Mutating an antibody Fv against the DNA/RNA-binding protein Alba

The surface this antibody covers is built mostly from β-strands and their neighboring loops, with hydrophobic side chains set among acidic and basic ones. It belongs to the DNA/RNA-binding protein Alba from the DPANN group, and the sequence may represent a single domain. All structures here are models, and each verdict on binding is a prediction from a computed interface score, with nothing measured.

Target: MPENKPENDNVVLIGKKPTIGYVLAVLTQLSQGAKEVVIRARGKQIARAVTVLELLKRKYRPDIKTKSITTSTEDVPKEDGKVTKVSAIEIIVEA

Starting Fv: VH: QVQLVESGGGVVQPGGSLRLSCAASGFTFEYYYMHWVRQVPGKGLEWVAIINEEGDNKYYADSVQGRFTISRDNSKKTLFLRMNSLRAEDTAVYYCAKATYRSSSEAYWGQGTLVTVSS VL: DIQMTQSPSTLSASVGDRVTITCRASQGIDDLLAWYQQKPGKAPKLLIYKASNLESGVPSRFSGSGSGTEFTLTITSLQPEDFATYYCQQAYNGYTFGQGTKVEIK

Folding the sequences together gives this model.
Amino acid sequence: MPENKPENDNVVLIGKKPTIGYVLAVLTQLSQGAKEVVIRARGKQIARAVTVLELLKRKYRPDIKTKSITTSTEDVPKEDGKVTKVSAIEIIVEA
Amino acid sequence: QVQLVESGGGVVQPGGSLRLSCAASGFTFEYYYMHWVRQVPGKGLEWVAIINEEGDNKYYADSVQGRFTISRDNSKKTLFLRMNSLRAEDTAVYYCAKATYRSSSEAYWGQGTLVTVSS
Amino acid sequence: DIQMTQSPSTLSASVGDRVTITCRASQGIDDLLAWYQQKPGKAPKLLIYKASNLESGVPSRFSGSGSGTEFTLTITSLQPEDFATYYCQQAYNGYTFGQGTKVEIK
């Protein structure tokens, strides 16, 4: 059986858009029956990931559980094609 | 499941142009870096280009810099390669490939589309 | 550009053999090295990323090691489905592939 697992199952990748949009993305995934949602961010978007988590906990889903928070170093291409190391965070929340 | 389907290959004369497309399904397309990689039939692999999630950072192999343009339309889940000023050495099967989240390695590949540049 | 050199270019082996393929980079690339398998008429398949991490769904008989400039792919018990061409690729600056190693079943 080939690899069938989708890589993006219940993932919200934090980017440059307003923070509330990512909160809504997490809430939408939960409302659609996801048992867990994975919030990921790199570099300066890490602060937004933490803000998304805090908004969920304090305002939008106070019953949400934080399953794990982990950090890592990831390799990303930069403007000149060289790979550079960036900090990353992964936050897993449970319904 | 992840599917990548390339199209737009064909026969073209030197100096001509082609646009390749890659239709993506089975994953959240906009979360991943995408690549083009090519292979002359019976020969080895040659990386061509990479594009980031939003499409605003693009990098090319020296052999195609200035002639090829990688782009993406995240609303249509489609990756593109516009090839201009084609040369005989551009003859190859062109693969679309999806990176993993954890690295920029080409985790999933399409079936490829053949481009033949002949005079 | 960072050049990647594989050895050997061709390797003949029997089912059950231990097979080792090496890849050398022209400059240091940390652990940013991937291994791919390609069978005739098929697209390549990622086996290993970041030198030693096995991609999901890849059999455990495959393993990778190395850092800096020298890397190895090992198959601990060659199976009939493992005859293929294997490529290394650096992901440090650009994405240069090695020239390939064809593994033939004796």

Antibody residues carry the prefix HC (heavy chain) or LC (light chain), and unprefixed residues belong to Alba. Numbering runs sequentially along each chain. Each step mutates the reference, meaning the best design so far, and is compared with it.

Step 1. HC Tyr33→Asn replaces a CDR-H1 ring that rests against Pro77. The mutant is inferior by the score, and the model cannot place it on Alba with confidence. Aromatic rings stack well on proline, and a short polar amide probably cannot supply that surface.

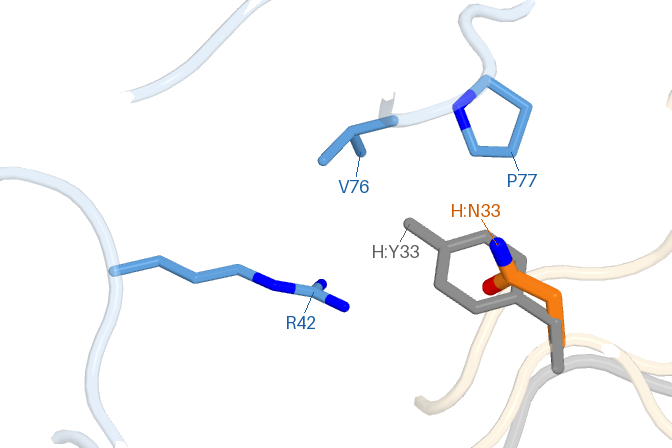
HC Tyr33→Asn near Arg42, Val76 and Pro77, with the old side chain in gray, the new one in orange and target residues in blue. Only one of the repeated predictions is pictured each time, with dashes for its possible hydrogen bonds; the text counts only contacts that most of the models share.

Step 2. HC Thr28→Ser alters a residue that grazes Asn8, and HC Tyr33→Phe takes the hydroxyl off the ring on Pro77. By the score, the pair is inferior. No reliable docking emerges. Phenylalanine could still stack on proline, so the hydroxyl may matter, though the serine could also be responsible.

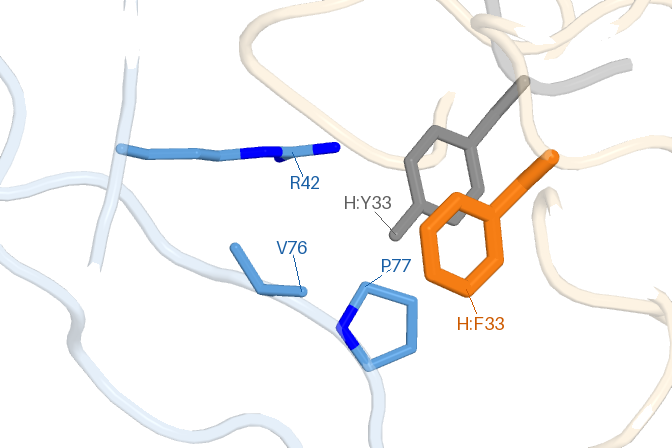
HC Tyr33→Phe with Arg42, Val76 and Pro77.

Step 3. HC Tyr101→Phe changes a CDR-H3 residue that lies on Leu13 and Arg40 and hydrogen-bonds to Arg42 through its backbone. Alongside it, LC Leu32→Ile reshapes a CDR-L1 side chain touching Asp75 and Val83. This design is superior by the score and becomes the reference. HC Phe101 keeps the old contacts and adds packing against Ala41, Arg42 and Ala88, while LC Ile32 keeps both partners. The antibody shifts on the target: LC Lys50 gains a hydrogen bond to the Thr73 backbone and a salt bridge to Glu74, and HC Lys98 loses its bridge to Glu7. A ring without a hydroxyl may settle more easily against the strands, but neither mutation is tested alone.

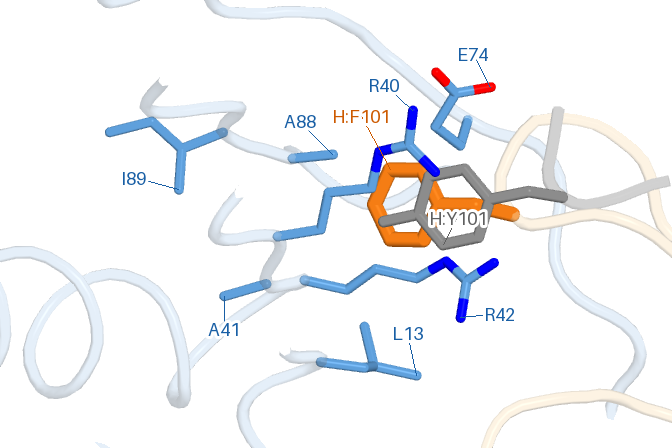
HC Tyr101→Phe among Leu13, Arg40, Ala41, Arg42, Glu74, Ala88 and Ile89.

Step 4. HC Tyr31→Trp enlarges a CDR-H1 ring spanning Val11, Val12 and Leu13, and HC Asp56→Glu lengthens a CDR-H2 acid that has no consistent partner. The score ranks the result far inferior, and its position on Alba is uncertain. The indole may be too bulky to lie along this strand, although the glutamate cannot be cleared.

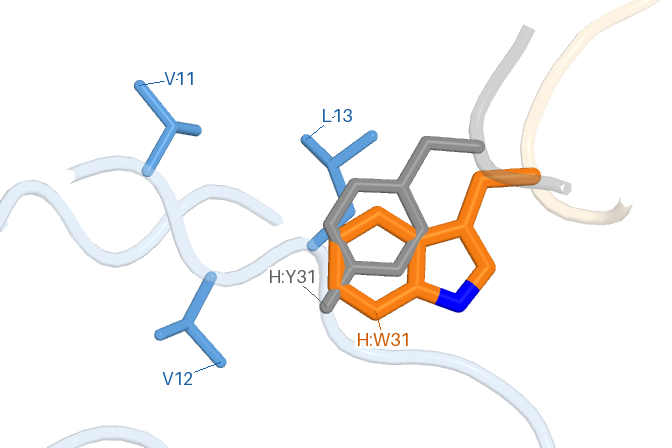
HC Tyr31→Trp beside Val11, Val12 and Leu13.

Step 5. HC Tyr33→Trp puts a larger ring at the Pro77 contact. LC Gly94→Ser adds a side chain where CDR-L3 makes a backbone-to-backbone hydrogen bond with Gly81. The combination is far inferior by the score and yields no trustworthy complex. Either could be at fault: tryptophan may crowd the proline, and serine may disfavor a backbone shape that glycine permits.

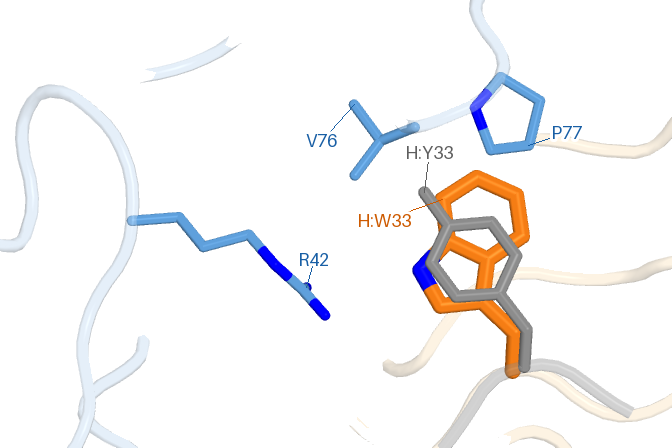
HC Tyr33→Trp with Arg42, Val76 and Pro77.

Step 6. LC Asp30→Trp replaces a CDR-L1 acid that forms a salt bridge with Lys85. On the score it is inferior, with no dependable placement. Tryptophan cannot pair with the lysine's charge, so the lost bridge is a likely cause, perhaps compounded by bulk.

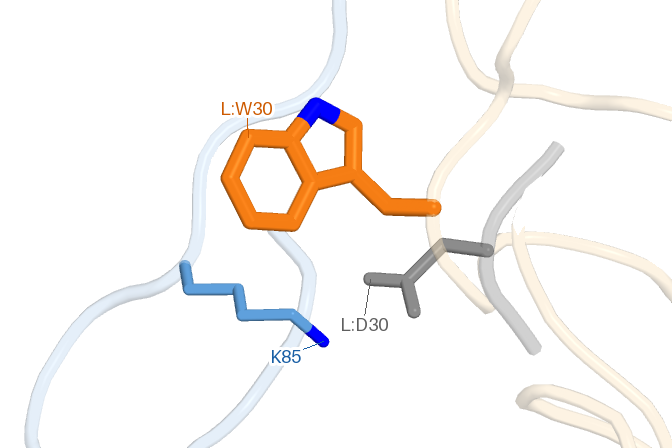
LC Asp30→Trp next to Lys85.

Step 7. LC Tyr92→Glu and LC Asn93→Asp put two acids into CDR-L3. The tyrosine lies against Val83 and shares a backbone hydrogen bond with it, while the asparagine touches Lys82. The double mutant proves inferior by the score. The backbone bond survives, but the packing on Val83 goes, and LC Asp93 touches Lys82 without forming a salt bridge. HC Phe101 also loses Ala41 and Ala88, and LC Lys50 loses Glu74. The loop seems to give up nonpolar contact without gaining a charge pair.

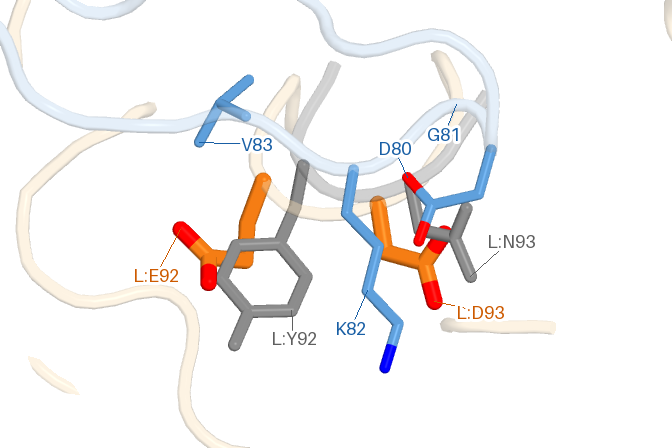
LC Tyr92→Glu and LC Asn93→Asp along Asp80, Gly81, Lys82 and Val83.

Step 8. HC Glu54→Asp shortens a CDR-H2 acid with no regular target contact. HC Arg102→Asp reverses a CDR-H3 charge that pairs with Glu90 while sitting close to the like-charged Arg40. By the score this is far inferior, and the binding mode is unresolved. Aspartate might suit Arg40, but it cannot keep the bridge and would face an acidic Glu90. That is a plausible cause, though it is not isolated.

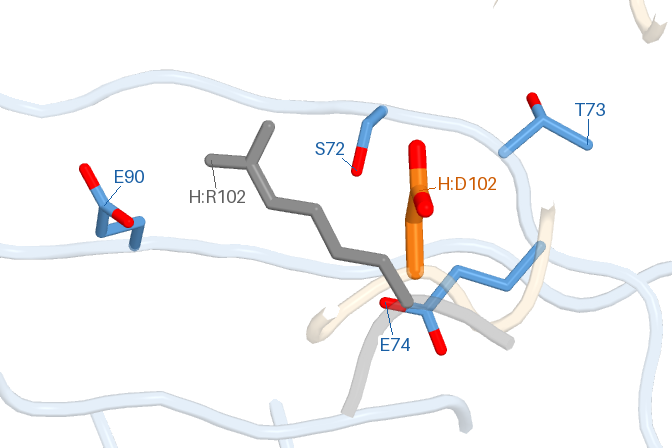
HC Arg102→Asp with Ser72, Thr73, Glu74 and Glu90.

Step 9. HC Glu54→Trp puts a large ring at that same unpartnered position. HC Phe101→Asp replaces the ring that contacts Leu13, Arg40, Ala41, Arg42 and Ala88. The variant comes out far inferior by the score, without a credible docked structure. Despite the two arginines, this patch probably needs a broad nonpolar side chain, and a small acid would be costly to bury. The tryptophan may contribute as well.

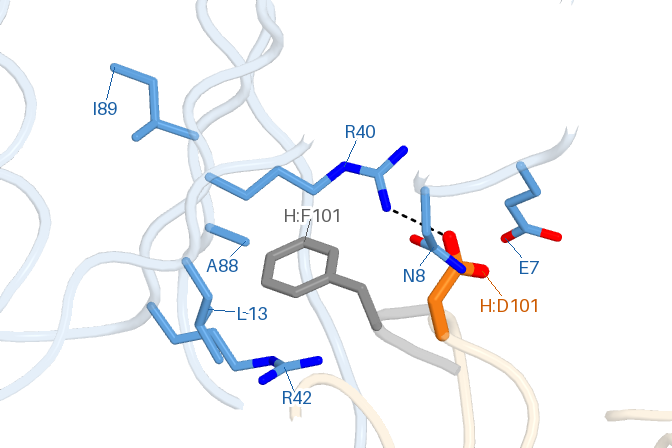
HC Phe101→Asp with Glu7, Asn8, Leu13, Arg40, Arg42, Ala88 and Ile89.

Step 10. LC Asp30→Glu adds one methylene to the acid paired with Lys85. The score finds it superior, and it is carried forward as the reference. The bridge holds, although the glutamate now lies near the like-charged Asp75. HC Arg102 gains a bridge to Glu74 and is no longer close to Arg40, and LC Tyr92 picks up Lys82. In exchange, LC Ile32 loses Val83 and LC Lys50 loses Glu74. The extra reach may preserve the lysine pairing while letting neighboring loops settle better.

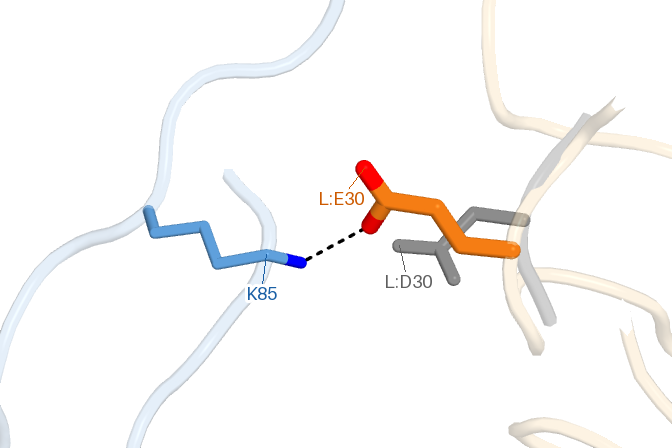
LC Asp30→Glu next to Lys85.

Step 11. HC Tyr31→Phe removes only the hydroxyl from the ring covering Val11, Val12 and Leu13. This is inferior by the score. Phenylalanine holds Val12 and Leu13 but loses Val11, suggesting that the hydroxyl extends or positions the ring so that it covers all three.

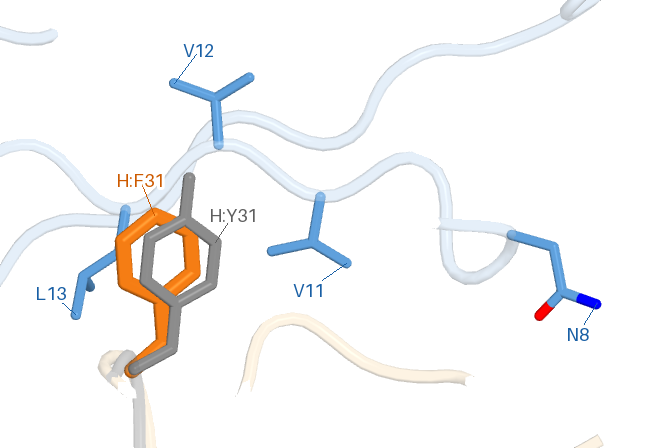
HC Tyr31→Phe with Asn8, Val11, Val12 and Leu13.

Step 12. HC Tyr31→Val shrinks the side chain on that same stretch, and LC Glu30→Tyr replaces the acid that bridges to Lys85 near Asp75. Together they are inferior by the score. HC Val31 reaches Val11 and Leu13 but misses Val12, and LC Tyr30 finds no lasting partner. HC Glu53 gains Leu13, but HC Asn57 leaves Glu79, HC Phe101 loses its backbone bond to Arg42, and HC Arg102 loses Glu74. Both reduced coverage and the missing Lys85 bridge probably count.

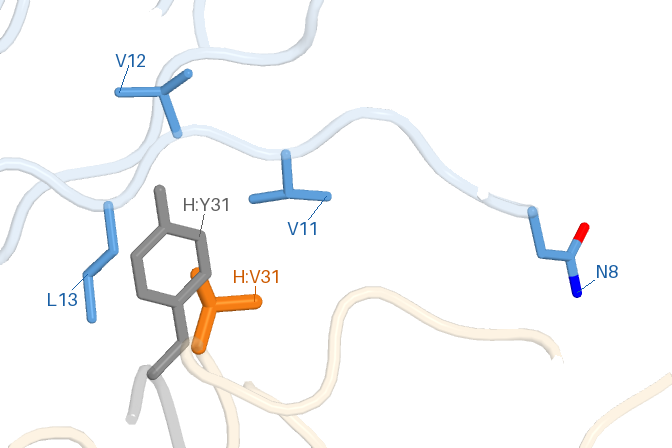
HC Tyr31→Val with Asn8, Val11, Val12 and Leu13.

Step 13. LC Ile32→His puts a polar ring in place of an aliphatic side chain resting on Asp75. By the score, the mutant is far inferior, and the model settles on no clear arrangement. Histidine could in principle hydrogen-bond to aspartate, but the result suggests a space better suited to the shape of leucine or isoleucine.

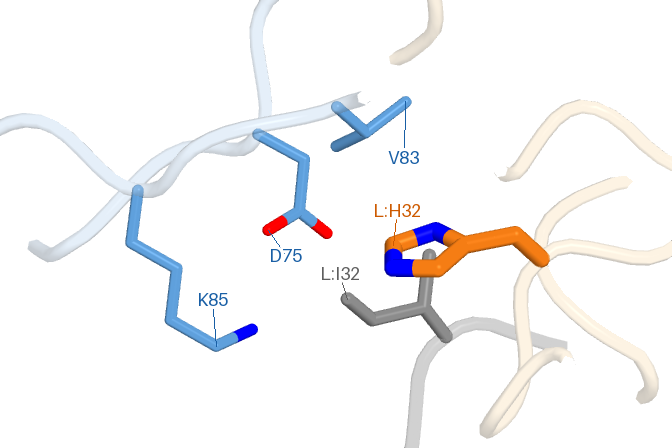
LC Ile32→His with Asp75, Val83 and Lys85.

Step 14. HC Thr28→Ser trims a residue now brushing Glu7, and LC Ala91→Ile enlarges a CDR-L3 residue in slight contact with Val83. The score places this design as inferior. HC Ser28 skims Val11, and LC Ile91 gains no real grip on Val83. HC Lys98 regains its Glu7 bridge, but LC Glu55 also approaches that acid. HC Phe101 loses Ala88 and its backbone bond to Arg42, and HC Arg102 loses Glu74. The added bulk may displace neighboring loops, though the serine's share is unknown.

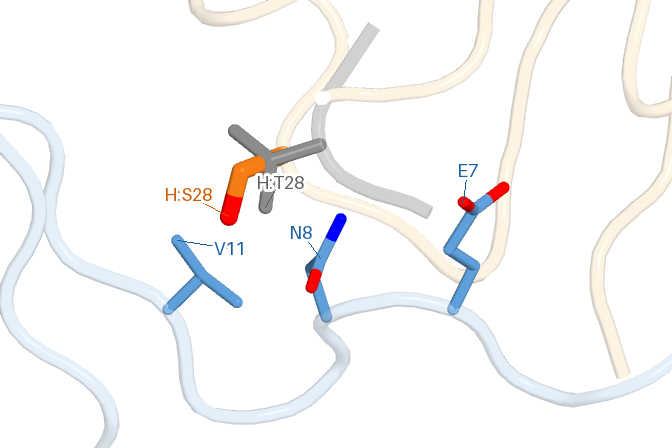
HC Thr28→Ser near Glu7, Asn8 and Val11.

Step 15. HC Thr28→Arg lengthens the residue at the fringe of Glu7, and HC Tyr59→Asn removes a CDR-H2 ring lying over Asp80 and Gly81. The outcome is inferior by the score. Both new residues hydrogen-bond to the target backbone, HC Arg28 at Val11 and HC Asn59 at Glu79. HC Phe101 gains Val11 but stops packing against Arg42 and Ala88. The new bonds, which compete with water, apparently do not repay the lost ring contacts.

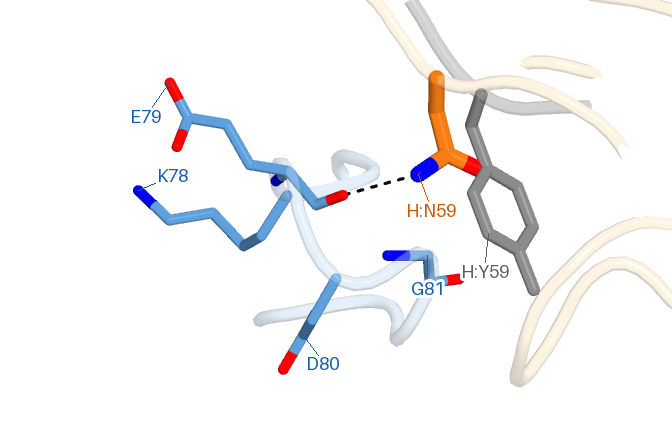
HC Tyr59→Asn beside Lys78, Glu79, Asp80 and Gly81.

Step 16. LC Glu30→Asn neutralizes the partner of Lys85. LC Tyr92→Phe removes the hydroxyl from a residue that lies on Lys82 and Val83 and bonds to the Val83 backbone. This pair is far inferior by the score, and its docking is unreliable. Losing the salt bridge fits the other neutral replacements at LC position 30, but an effect of the hydroxyl cannot be excluded.

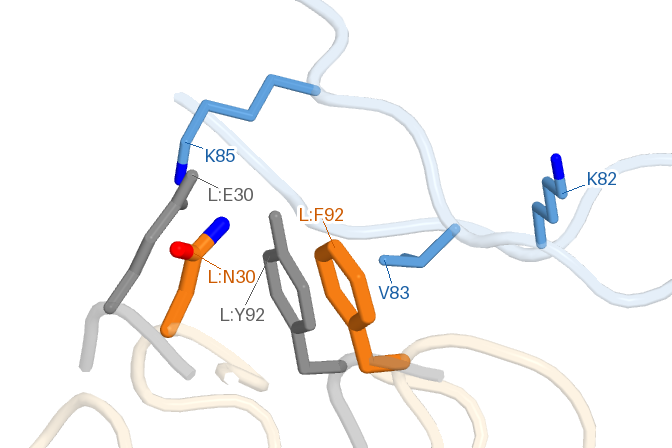
LC Tyr92→Phe and LC Glu30→Asn with Lys82, Val83 and Lys85.

Step 17. HC Ser104→Thr adds a methyl group to a CDR-H3 residue resting on Pro77, and LC Ala91→Gly removes the methyl from a residue that grazes Val83. The design is far superior by the score and takes over as the reference. HC Thr104 and LC Gly91 touch Pro77 and Val83 only lightly. Elsewhere, HC Asp56 gains a salt bridge to Lys16, HC Glu53 meets Leu13, and HC Phe101 reaches Val11. HC Phe101 gives up its packing and backbone bond with Arg42, and HC Asn57 leaves Glu79. The mutated residues' own contacts do not explain the gain. The loops may reseat, but neither mutation can be credited alone.

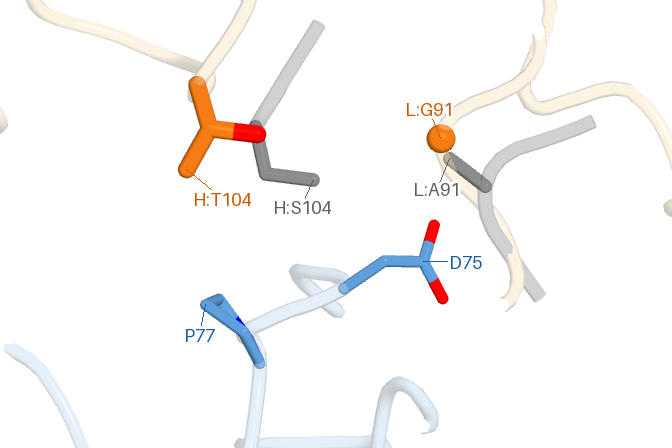
HC Ser104→Thr and LC Ala91→Gly with Asp75 and Pro77.

The best design is the one from step 17, which carries HC Tyr101→Phe, HC Ser104→Thr, LC Asp30→Glu, LC Leu32→Ile and LC Ala91→Gly. It is far superior to the start by the score, and its interface is modeled with confidence.

Final Fv: VH: QVQLVESGGGVVQPGGSLRLSCAASGFTFEYYYMHWVRQVPGKGLEWVAIINEEGDNKYYADSVQGRFTISRDNSKKTLFLRMNSLRAEDTAVYYCAKATFRSTSEAYWGQGTLVTVSS VL: DIQMTQSPSTLSASVGDRVTITCRASQGIEDILAWYQQKPGKAPKLLIYKASNLESGVPSRFSGSGSGTEFTLTITSLQPEDFATYYCQQGYNGYTFGQGTKVEIK

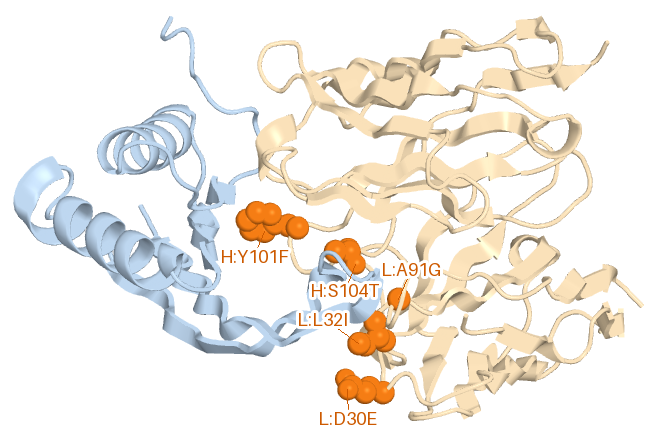
The whole final complex, with the target in pale blue, the antibody in pale orange and side chains that differ from the start as orange spheres.

The predictions favor aromatic cover for Alba's nonpolar patches: HC Tyr31 across Val11, Val12 and Leu13, HC Phe101 on Val11, Leu13 and Arg40, HC Tyr33 on Pro77, and HC Tyr59 over Asp80 and Gly81. In the light chain, they favor aliphatic LC Ile32 against Asp75 and LC Tyr92 against Val83, with LC Tyr92 and LC Gly94 making backbone bonds to Val83 and Gly81.

Around this packing, the preferred model matches charges. Lys85 takes an acid at LC position 30, where glutamate beats aspartate. Lys16 pairs with HC Glu54 and HC Asp56, Arg42 with HC Glu53, and Glu90 with HC Arg102. Glycine at LC position 91 together with threonine at HC position 104 is also favored.

The predictions argue most directly against asparagine at HC position 33, phenylalanine at HC position 31, histidine at LC position 32 and tryptophan at LC position 30. Paired mutations suggest, less firmly, avoiding tryptophan in place of the CDR-H1 tyrosines, acids at HC positions 101 and 102 or LC positions 92 and 93, and bulk at LC position 91.